Edits to an antibody Fv against a Eubacteriales acyl carrier protein

The target is an acyl carrier protein from Eubacteriales, a small, acidic protein of the family that carries growing fatty acid chains. The site is a helical face and an adjoining loop, where exposed leucines and a methionine lie among acidic side chains.

Target sequence: MLEKMKEILAEQLGCDADMITEETSFKDDLGADSLDLLEVIMALEDEYGIEMNTEDLSDLNTVGDVMNYLKESGIEI

Starting Fv: VH: QVQLQQWGAGLLKPSETLSLTCAVYGGSLSDARFSWIRQPPGKGLEWIGEINHSGSANYNPSLKSRVTMSVDTSKNQFSLKVSSVTAADTAVYFCARVAYGSVYKSVWGKGTTVTVSS VL: QSVLTQPPSASGTPGQRVSISCSGSSSNIGSKLVWWYQQLPGTAPKLLIFGNRKRPSGVPDRFSGSKSGTSASLAISGLRSEDEADYYCAAKDGRLKAWVFGTGTKVTVL

The predicted pose of the binder on its target:
């Protein structure tokens, strides 16, 4: 689960999957802007078959935040 | 809520430099990206460029040689310059703001009509 | 200038469903998210749809968006007289490193 999520993030953000941890910040560590984050969220929705709320985007600052959201949505991480 | 107020000279002669300014009220420059978009009379929208609070900018390739954007963080403002204008630059010019993590909260100015005379 | 192609007009009577297509390429719609704007006469554009299908707060659920391949579509169900406006799609183009807008569609309520 975490490895699959890392692959999705790496593809969407153009970075190395091996550098990603739960503490990785989208903005500060990966240089992602609001458009990059939205692209990541849409890719995760497609992969896991979920619908993410636009207000949850503002609360998703790290990879760990996304993992927690997926767990709360019933996705096995 | 965040509001944008824009101004600048509305009537120019060919070869002059267009200069427009957009002020941000109720929000900071540091959380957002700022764009300029123009619309010639009776025509569609054309993206001119975007800039962030640090001054890093991207421009429409077809306009890049004539366009400069800048930010003034002390005044909470961002600006557009278009050099060597012609009649083809006649348009309504809009500024817009998109906040990080709140993409659905994009806010546009009311527009500034710019006419380039002959 | 690179643009996304839209029909110049679409029409319907109150209560009907109207769909607007937006045709692009692999470097924009095919790989990037689609945005839709509504522009009422004499006003600035307003965001209707972001992320292909997401609605901002305050946008009625009768507006919906979708994307397939290099094409996108905006649908307006339950058409109302206040929906008479110009509609534009937009996407970033990865080759140009720039945003591109659609040619625009004027929706008329009959």
């Amino acid at each position: 689960m975490l490895e699959k999520m890392k692959e999705i993030l790496a593809e969407q953000l153009g970075c190395d999957a091996d550098m990603i941890t739960e503490e990785t910040s989208f903005k500060d560590d990966l240089g992602a802007d609001s458009l990059d984050l939205l692209e990541v969220i849409m890719a995760l929705e497609d992969e896991y078959g979920i619908e993410m709320n636009t207000e949850d985007l503002s609360d998703l600052n790290t990879v760990g935040d996304v993992m927690n959201y997926l767990k709360e949505s019933g996705i096995e991480i | 809520q965040v509001q944008l107020q824009q101004w600048g000279a509305g009537l120019l002669k060919p070869s002059e430099t267009l200069s427009l300014t957009c002020a941000v009220y109720g929000g900071s420059l540091s959380d957002a990206r700022f764009s300029w978009i123009r619309q010639p009379p009776g025509k569609g929208l054309e993206w001119i460029g975007e800039i962030n609070h640090s001054g890093s900018a991207n421009y429409n390739p077809s306009l890049k040689s004539r366009v400069t954007m800048s930010v003034d963080t002390s005044k909470n403002q961002f600006s557009l310059k278009v050099s060597s204008v012609t009649a083809a630059d006649t348009a309504v010019y809009f500024c817009a703001r998109v906040a990080y993590g709140s993409v659905y909260k994009s806010v546009w100015g009311k527009g500034t009509t710019v006419t380039v005379s002959s | 200038q690179s643009v996304l192609t839209q029909p110049p007009s679409a029409s319907g009577t109150p209560g009907q469903r109207v769909s607007i297509s937006c045709s692009g390429s692999s470097s924009n719609i095919g790989s990037k998210l689609v945005w839709w704007y509504q522009q009422l006469p004499g006003t600035a554009p307003k965001l209707l749809i972001f992320g292909n299908r997401k609605r901002p707060s305050g946008v009625p659920d009768r507006f919906s968006g979708s994307k397939s391949g290099t094409s996108a579509s905006l649908a307006i169900s339950g058409l109302r007289s206040e929906d008479e406006a110009d509609y534009y799609c937009a996407a970033k183009d990865g080759r140009l490193k720039a945003w591109v807008f659609g040619t625009g569609t004027k929706v008329t309520v009959l």

Binder residues are marked HC (heavy chain) or LC (light chain) and numbered sequentially along each chain; unmarked residues belong to the target. All structures and outcomes here come from prediction, not measurement.

Initially, HC Arg33 forms a salt bridge with Asp33, and the third heavy-chain loop lies against Lys27, Asp33, Ser34 and Thr54. The light chain covers Leu35, Leu38 and Met42 and pairs basic side chains with Glu45 and Asp46. Each candidate is made from, and compared with, the best design so far, called the reference.

The first candidate changes LC glycine 51 to glutamate, and predicted affinity decreases sharply. The glycine, in CDR-L2, grazes Leu38 and Met42. The edited Fv cannot be placed reliably, but a charged side chain probably suits this hydrophobic patch poorly.

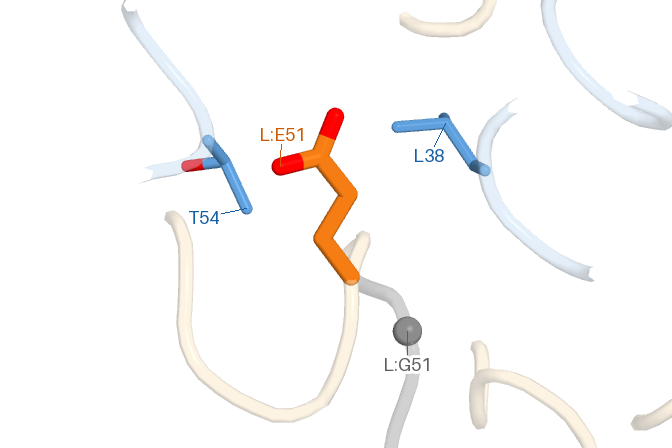
LC glycine 51 to glutamate near Leu38 and Thr54, with the old side chain gray, the new one orange and target residues blue. Each close-up shows one of several predicted models, with close polar atoms joined by dashes; the text follows the consensus of the predictions, so the two can differ.

Combining HC valine 103 to aspartate with LC glycine 51 to valine gives a poorer predicted binder. In the reference, HC Val103 of CDR-H3 rests against Ser34. No dependable model of the new complex emerges, and neither edit can be blamed individually.

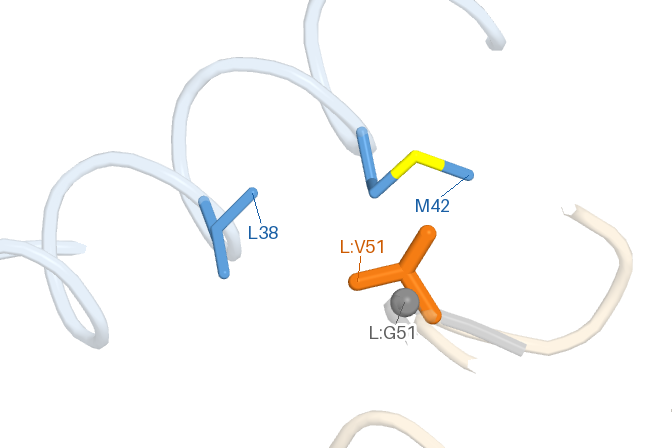
LC glycine 51 to valine, with Leu38 and Met42.

Changing HC aspartate 31 to asparagine leaves predicted affinity about the same. A glancing contact between this CDR-H1 position and Lys27 becomes a hydrogen bond, which may merely compensate for lost charge attraction. The edit is not kept.

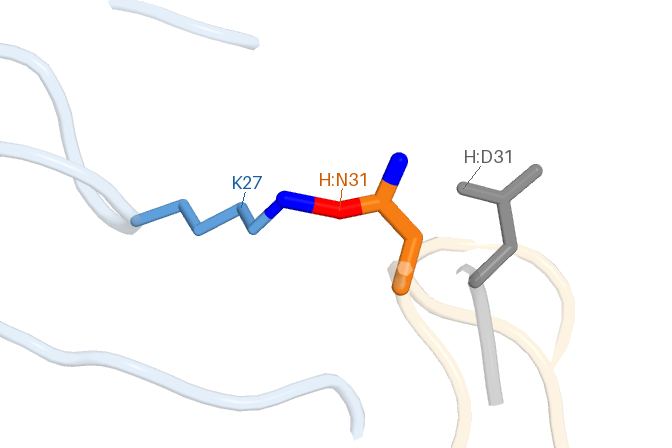
HC aspartate 31 to asparagine, beside Lys27.

A candidate with HC serine 30 to arginine and LC leucine 33 to phenylalanine is expected to bind about as well as the reference. HC position 30 makes no lasting contact in either form. In CDR-L1, the new ring retains Glu39 and Met42 but exchanges Leu38 for Ala43. The Fv shifts, and CDR-H3 gains packing on Leu35, Leu38 and Leu57 while giving up some on Ser34 and Thr54, apparently an even trade.

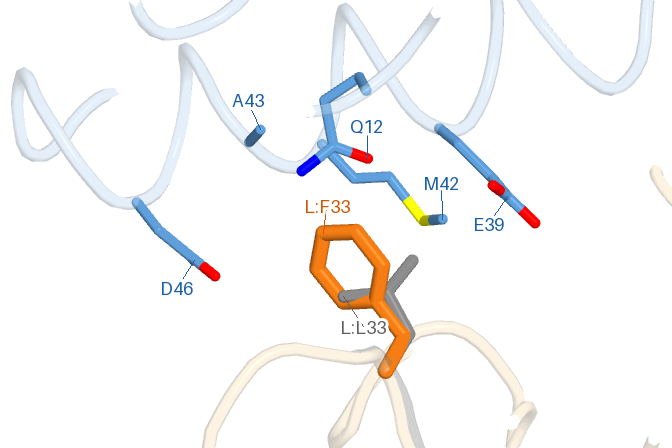
LC leucine 33 to phenylalanine near Glu39, Met42 and Ala43, with the old binder overlaid on the new pose.

With HC serine 30 to glutamate, HC valine 103 to threonine and LC lysine 54 to tyrosine, the Fv is expected to be a much weaker binder. In the reference, LC Lys54 lies against Met42, forms a salt bridge with Glu45 and hydrogen bonds to the Met52 backbone. Losing this lysine is a plausible cause, although the new arrangement is uncertain and the edits are not separated.

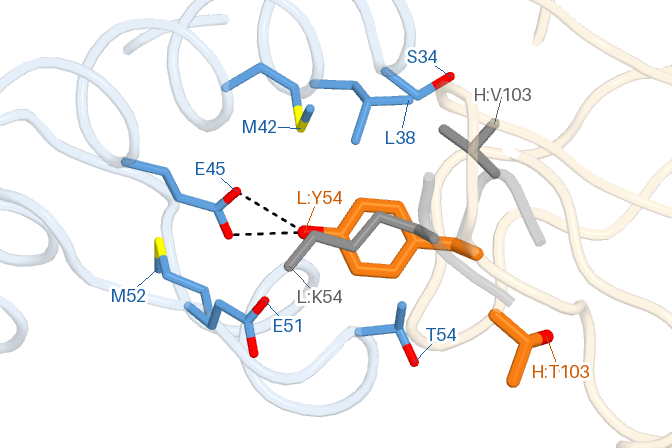
LC lysine 54 to tyrosine and HC valine 103 to threonine, with Ser34, Met42, Glu45 and Met52.

The next candidate carries HC tyrosine 100 to leucine, HC glycine 101 to leucine and HC tyrosine 104 to phenylalanine, and predicted affinity is essentially unchanged. HC position 100 trades packing on Lys27, Asp33 and Ser34 for a backbone hydrogen bond to Ser34. HC Leu101 only skims the target, HC Phe104 keeps the Thr54 contact, and HC Val103 reaches Leu35. The starting Fv remains the reference.

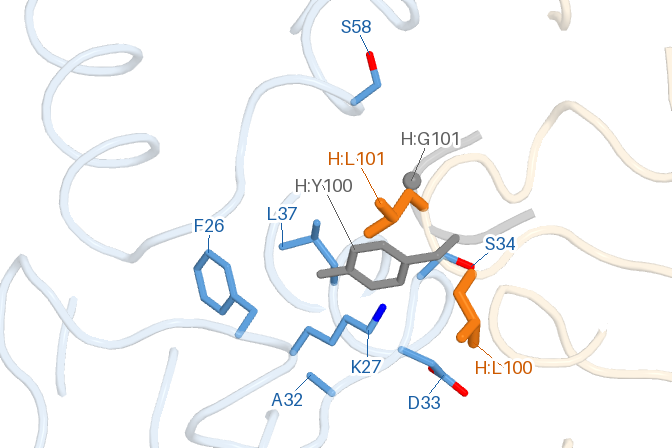
HC tyrosine 100 to leucine and HC glycine 101 to leucine, with Lys27, Asp33, Ser34 and Ser58.

Editing HC tyrosine 100 to glutamate yields a better predicted binder, which becomes the reference. The ring's packing on Lys27, Asp33 and Ser34 gives way to a marginal contact with Ser34, and HC Tyr104 leaves Thr54. These losses do not explain the improvement.

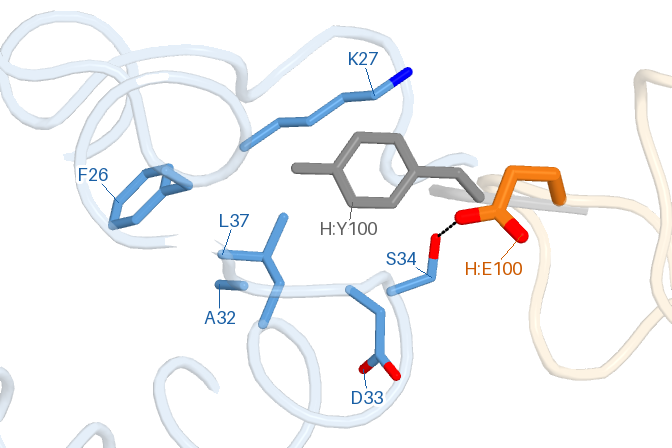
HC tyrosine 100 to glutamate, near Lys27, Asp33 and Ser34.

When HC phenylalanine 34 to leucine is paired with LC phenylalanine 50 to tyrosine, predicted affinity increases, and both edits are carried forward. LC Tyr50, a framework residue, preserves the packing on Leu38 and Thr54 and adds a hydrogen bond to Thr54. Its hydroxyl is the likelier contributor, since HC position 34 has no stable contact before or after, but an indirect effect remains possible.

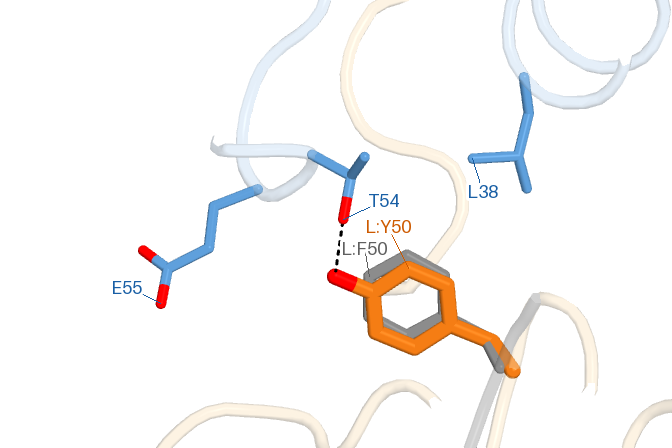
LC phenylalanine 50 to tyrosine, with Leu38, Thr54 and Glu55.

HC valine 103 to threonine, made alone, produces a comparable predicted binder and is not retained. The similarly shaped threonine sits against Ser34 and Leu38 just as valine now does. A backbone hydrogen bond from HC Glu100 to Ser34, present in the reference, disappears without evident cost.

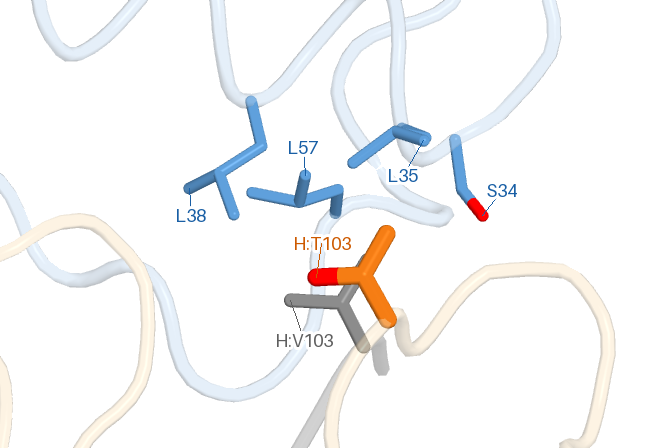
HC valine 103 to threonine, beside Ser34, Leu35 and Leu38.

The candidate combining HC valine 103 to glutamate, LC glycine 51 to valine and LC arginine 95 to lysine is expected to be a stronger binder and becomes the reference. HC Glu103 keeps valine's contacts, extends to Leu35 and hydrogen bonds to Ser34. LC Val51 fills out the contact with Leu38 and Met42, while LC position 95 still has no steady partner. Elsewhere, LC Lys32 gains a salt bridge with Glu39, LC Trp35 and LC Tyr50 leave Leu38, and HC Glu100 loses its backbone bond to Ser34. Either contacting edit could contribute, though LC Val51 also appeared in a poorer predicted binder, alongside HC Asp103.

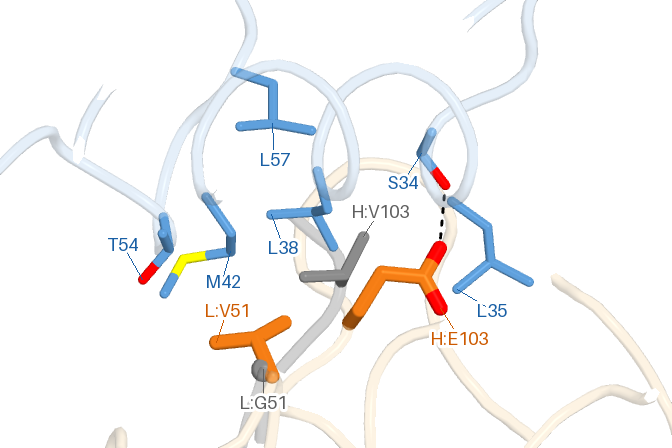
HC valine 103 to glutamate and LC glycine 51 to valine, with Ser34, Leu35, Leu38 and Met42.

LC leucine 33 to isoleucine together with LC lysine 54 to threonine makes a far poorer predicted binder. The isoleucine maintains packing on Leu38, Glu39 and Met42 and adds a backbone hydrogen bond to Glu39. The threonine forfeits all the lysine's contacts, which now include salt bridges with Glu45 and Glu51. The Fv moves, and HC Glu103 parts from Ser34. Removing the long, positive side chain is again the more likely cause.

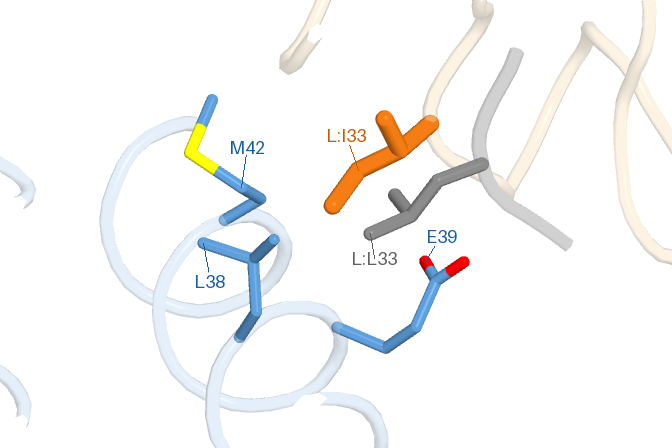
LC leucine 33 to isoleucine, with Leu38, Glu39 and Met42.

On reverting HC glutamate 100 to tyrosine, predicted affinity decreases greatly. The glutamate hydrogen bonds to Ser34 in this reference, whereas tyrosine bonds to Asp33 and lies across Asp33, Ser34 and Leu35. The Fv repositions, giving HC Arg33 salt bridges with Asp33 and Asp36 but breaking the hydrogen bonds from HC Glu103 to Ser34 and from HC Ser102 to the Glu55 backbone. The bulky ring seems to gain contacts at the expense of the rest of its loop.

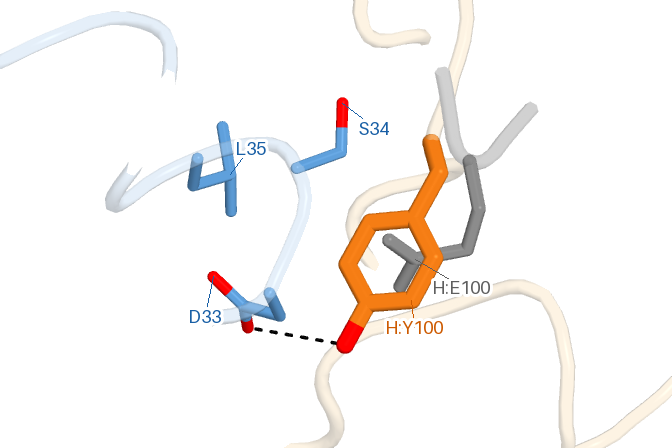
HC glutamate 100 to tyrosine, beside Asp33, Ser34 and Leu35.

The candidate with LC arginine 53 to tyrosine is expected to be a weaker binder. This CDR-L2 position still touches Met42, but salt bridges with Glu45 and Asp46 are replaced by a hydrogen bond to Glu45. A neutral hydroxyl appears to be an inadequate substitute for positive charge here.

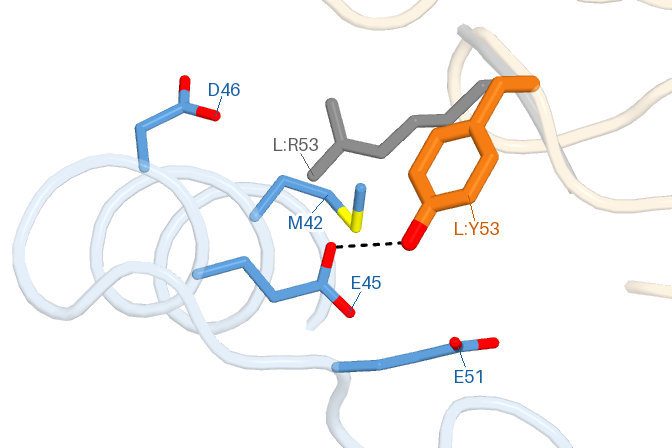
LC arginine 53 to tyrosine, with Met42, Glu45 and Asp46.

Changing HC arginine 33 to tyrosine results in a much poorer predicted binder. Both side chains rest on Leu35, so the cost may arise in neighbouring CDR-H3. There, HC Tyr104 moves onto Ser34 and Leu38, HC Glu103 loses Ser34, and HC Ser102 releases the Glu55 backbone.

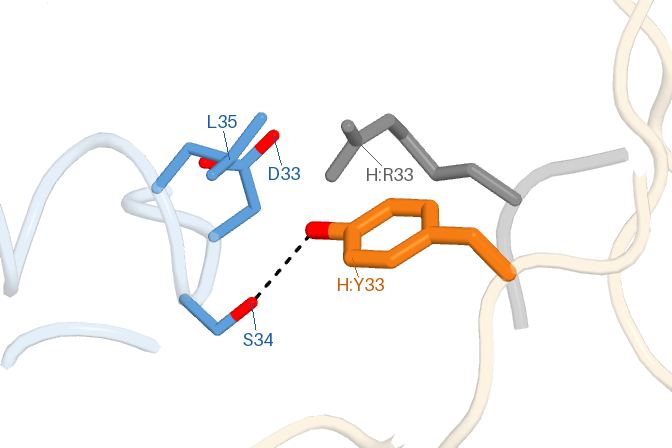
HC arginine 33 to tyrosine, near Asp33, Ser34 and Leu35.

For HC glutamate 103 to tyrosine, predicted affinity decreases steeply. Tyrosine reproduces the hydrogen bond to Ser34 and the packing on Ser34, Leu35 and Leu38, and HC Arg33 even gains a salt bridge with Asp33. The contacts leave this result unexplained.

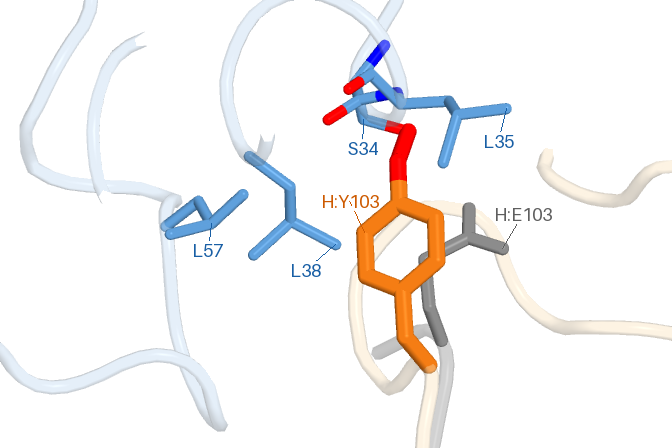
HC glutamate 103 to tyrosine, with Ser34, Leu35 and Leu38.

A candidate carrying HC glutamate 103 to threonine, LC tyrosine 50 to phenylalanine and LC lysine 95 to arginine is expected to be a far weaker binder. The shorter HC Thr103 reaches only Leu38, LC Phe50 touches Thr54 without bonding to it, and LC position 95 remains unengaged. The missing hydrogen bonds to Ser34 and Thr54 probably matter, in unknown proportion.

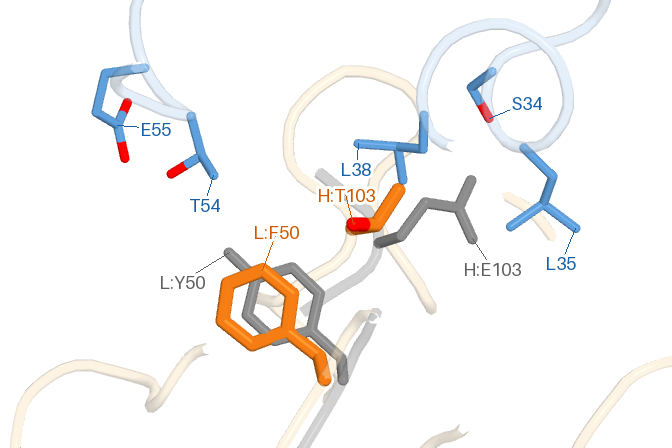
HC glutamate 103 to threonine and LC tyrosine 50 to phenylalanine, with Ser34, Leu38 and Thr54.

With LC leucine 33 to valine, LC tyrosine 50 to lysine and LC arginine 53 to isoleucine, predicted affinity decreases by a wide margin. The smaller valine gains a backbone bond to Glu39 but no longer reaches Leu38, and neither LC Lys50 nor LC Ile53 holds onto the target. The Fv shifts, bringing HC Glu100 close to the like-charged Asp33. Lost packing, lost salt bridges and repulsion may all contribute.

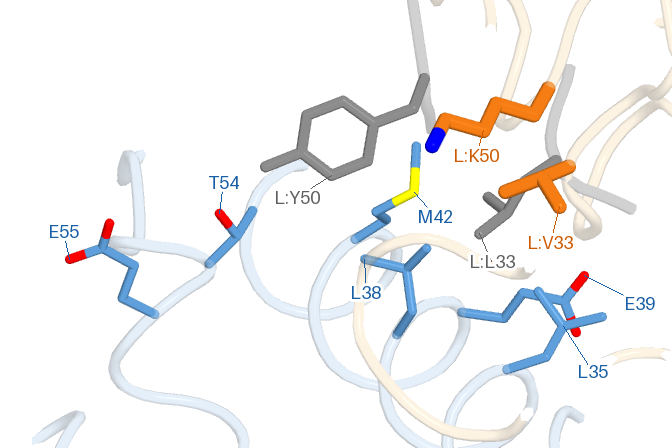
LC leucine 33 to valine and LC tyrosine 50 to lysine, with Leu38, Glu39, Met42 and Thr54.

The best design overall differs from the start by HC Leu34, HC Glu100, HC Glu103, LC Tyr50, LC Val51 and LC Lys95. It is a far better predicted binder than the starting Fv, although its interface is modelled with only moderate confidence.

Final Fv: VH: QVQLQQWGAGLLKPSETLSLTCAVYGGSLSDARLSWIRQPPGKGLEWIGEINHSGSANYNPSLKSRVTMSVDTSKNQFSLKVSSVTAADTAVYFCARVAEGSEYKSVWGKGTTVTVSS VL: QSVLTQPPSASGTPGQRVSISCSGSSSNIGSKLVWWYQQLPGTAPKLLIYVNRKRPSGVPDRFSGSKSGTSASLAISGLRSEDEADYYCAAKDGKLKAWVFGTGTKVTVL

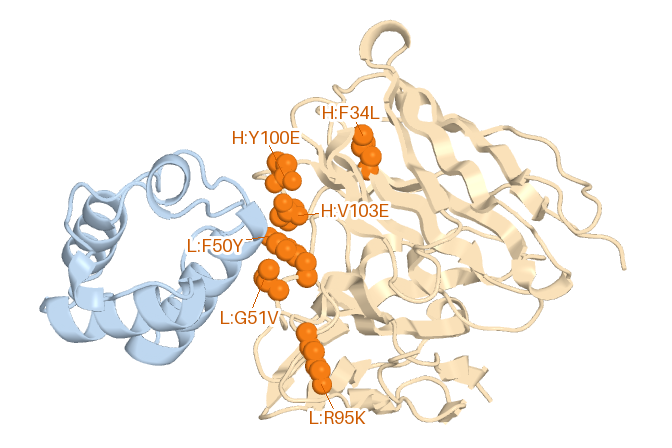
The final complex, with the target pale blue, the binder pale orange and side chains that differ from the start as orange spheres.

Against this target, the predictions favor hydrophobic cover for Leu35, Leu38 and Met42, supplied by LC Leu33, LC Trp35, LC Val51 and LC Trp99. Beside it they favor long, basic side chains, with LC Arg53 and LC Lys54 facing Glu45, Asp46 and Glu51, and LC Lys32 facing Glu39. Around Ser34 they prefer glutamate at HC positions 100 and 103, despite the target's overall acidity, and a tyrosine hydroxyl at LC position 50 appears to suit Thr54. They disfavor glutamate at LC position 51, tyrosine at HC positions 33, 100 and 103, and loss of positive charge at LC position 53 and probably 54. Added contacts alone do not reliably raise predicted affinity, particularly when CDR-H3 gives up its hydrogen bonds to make them.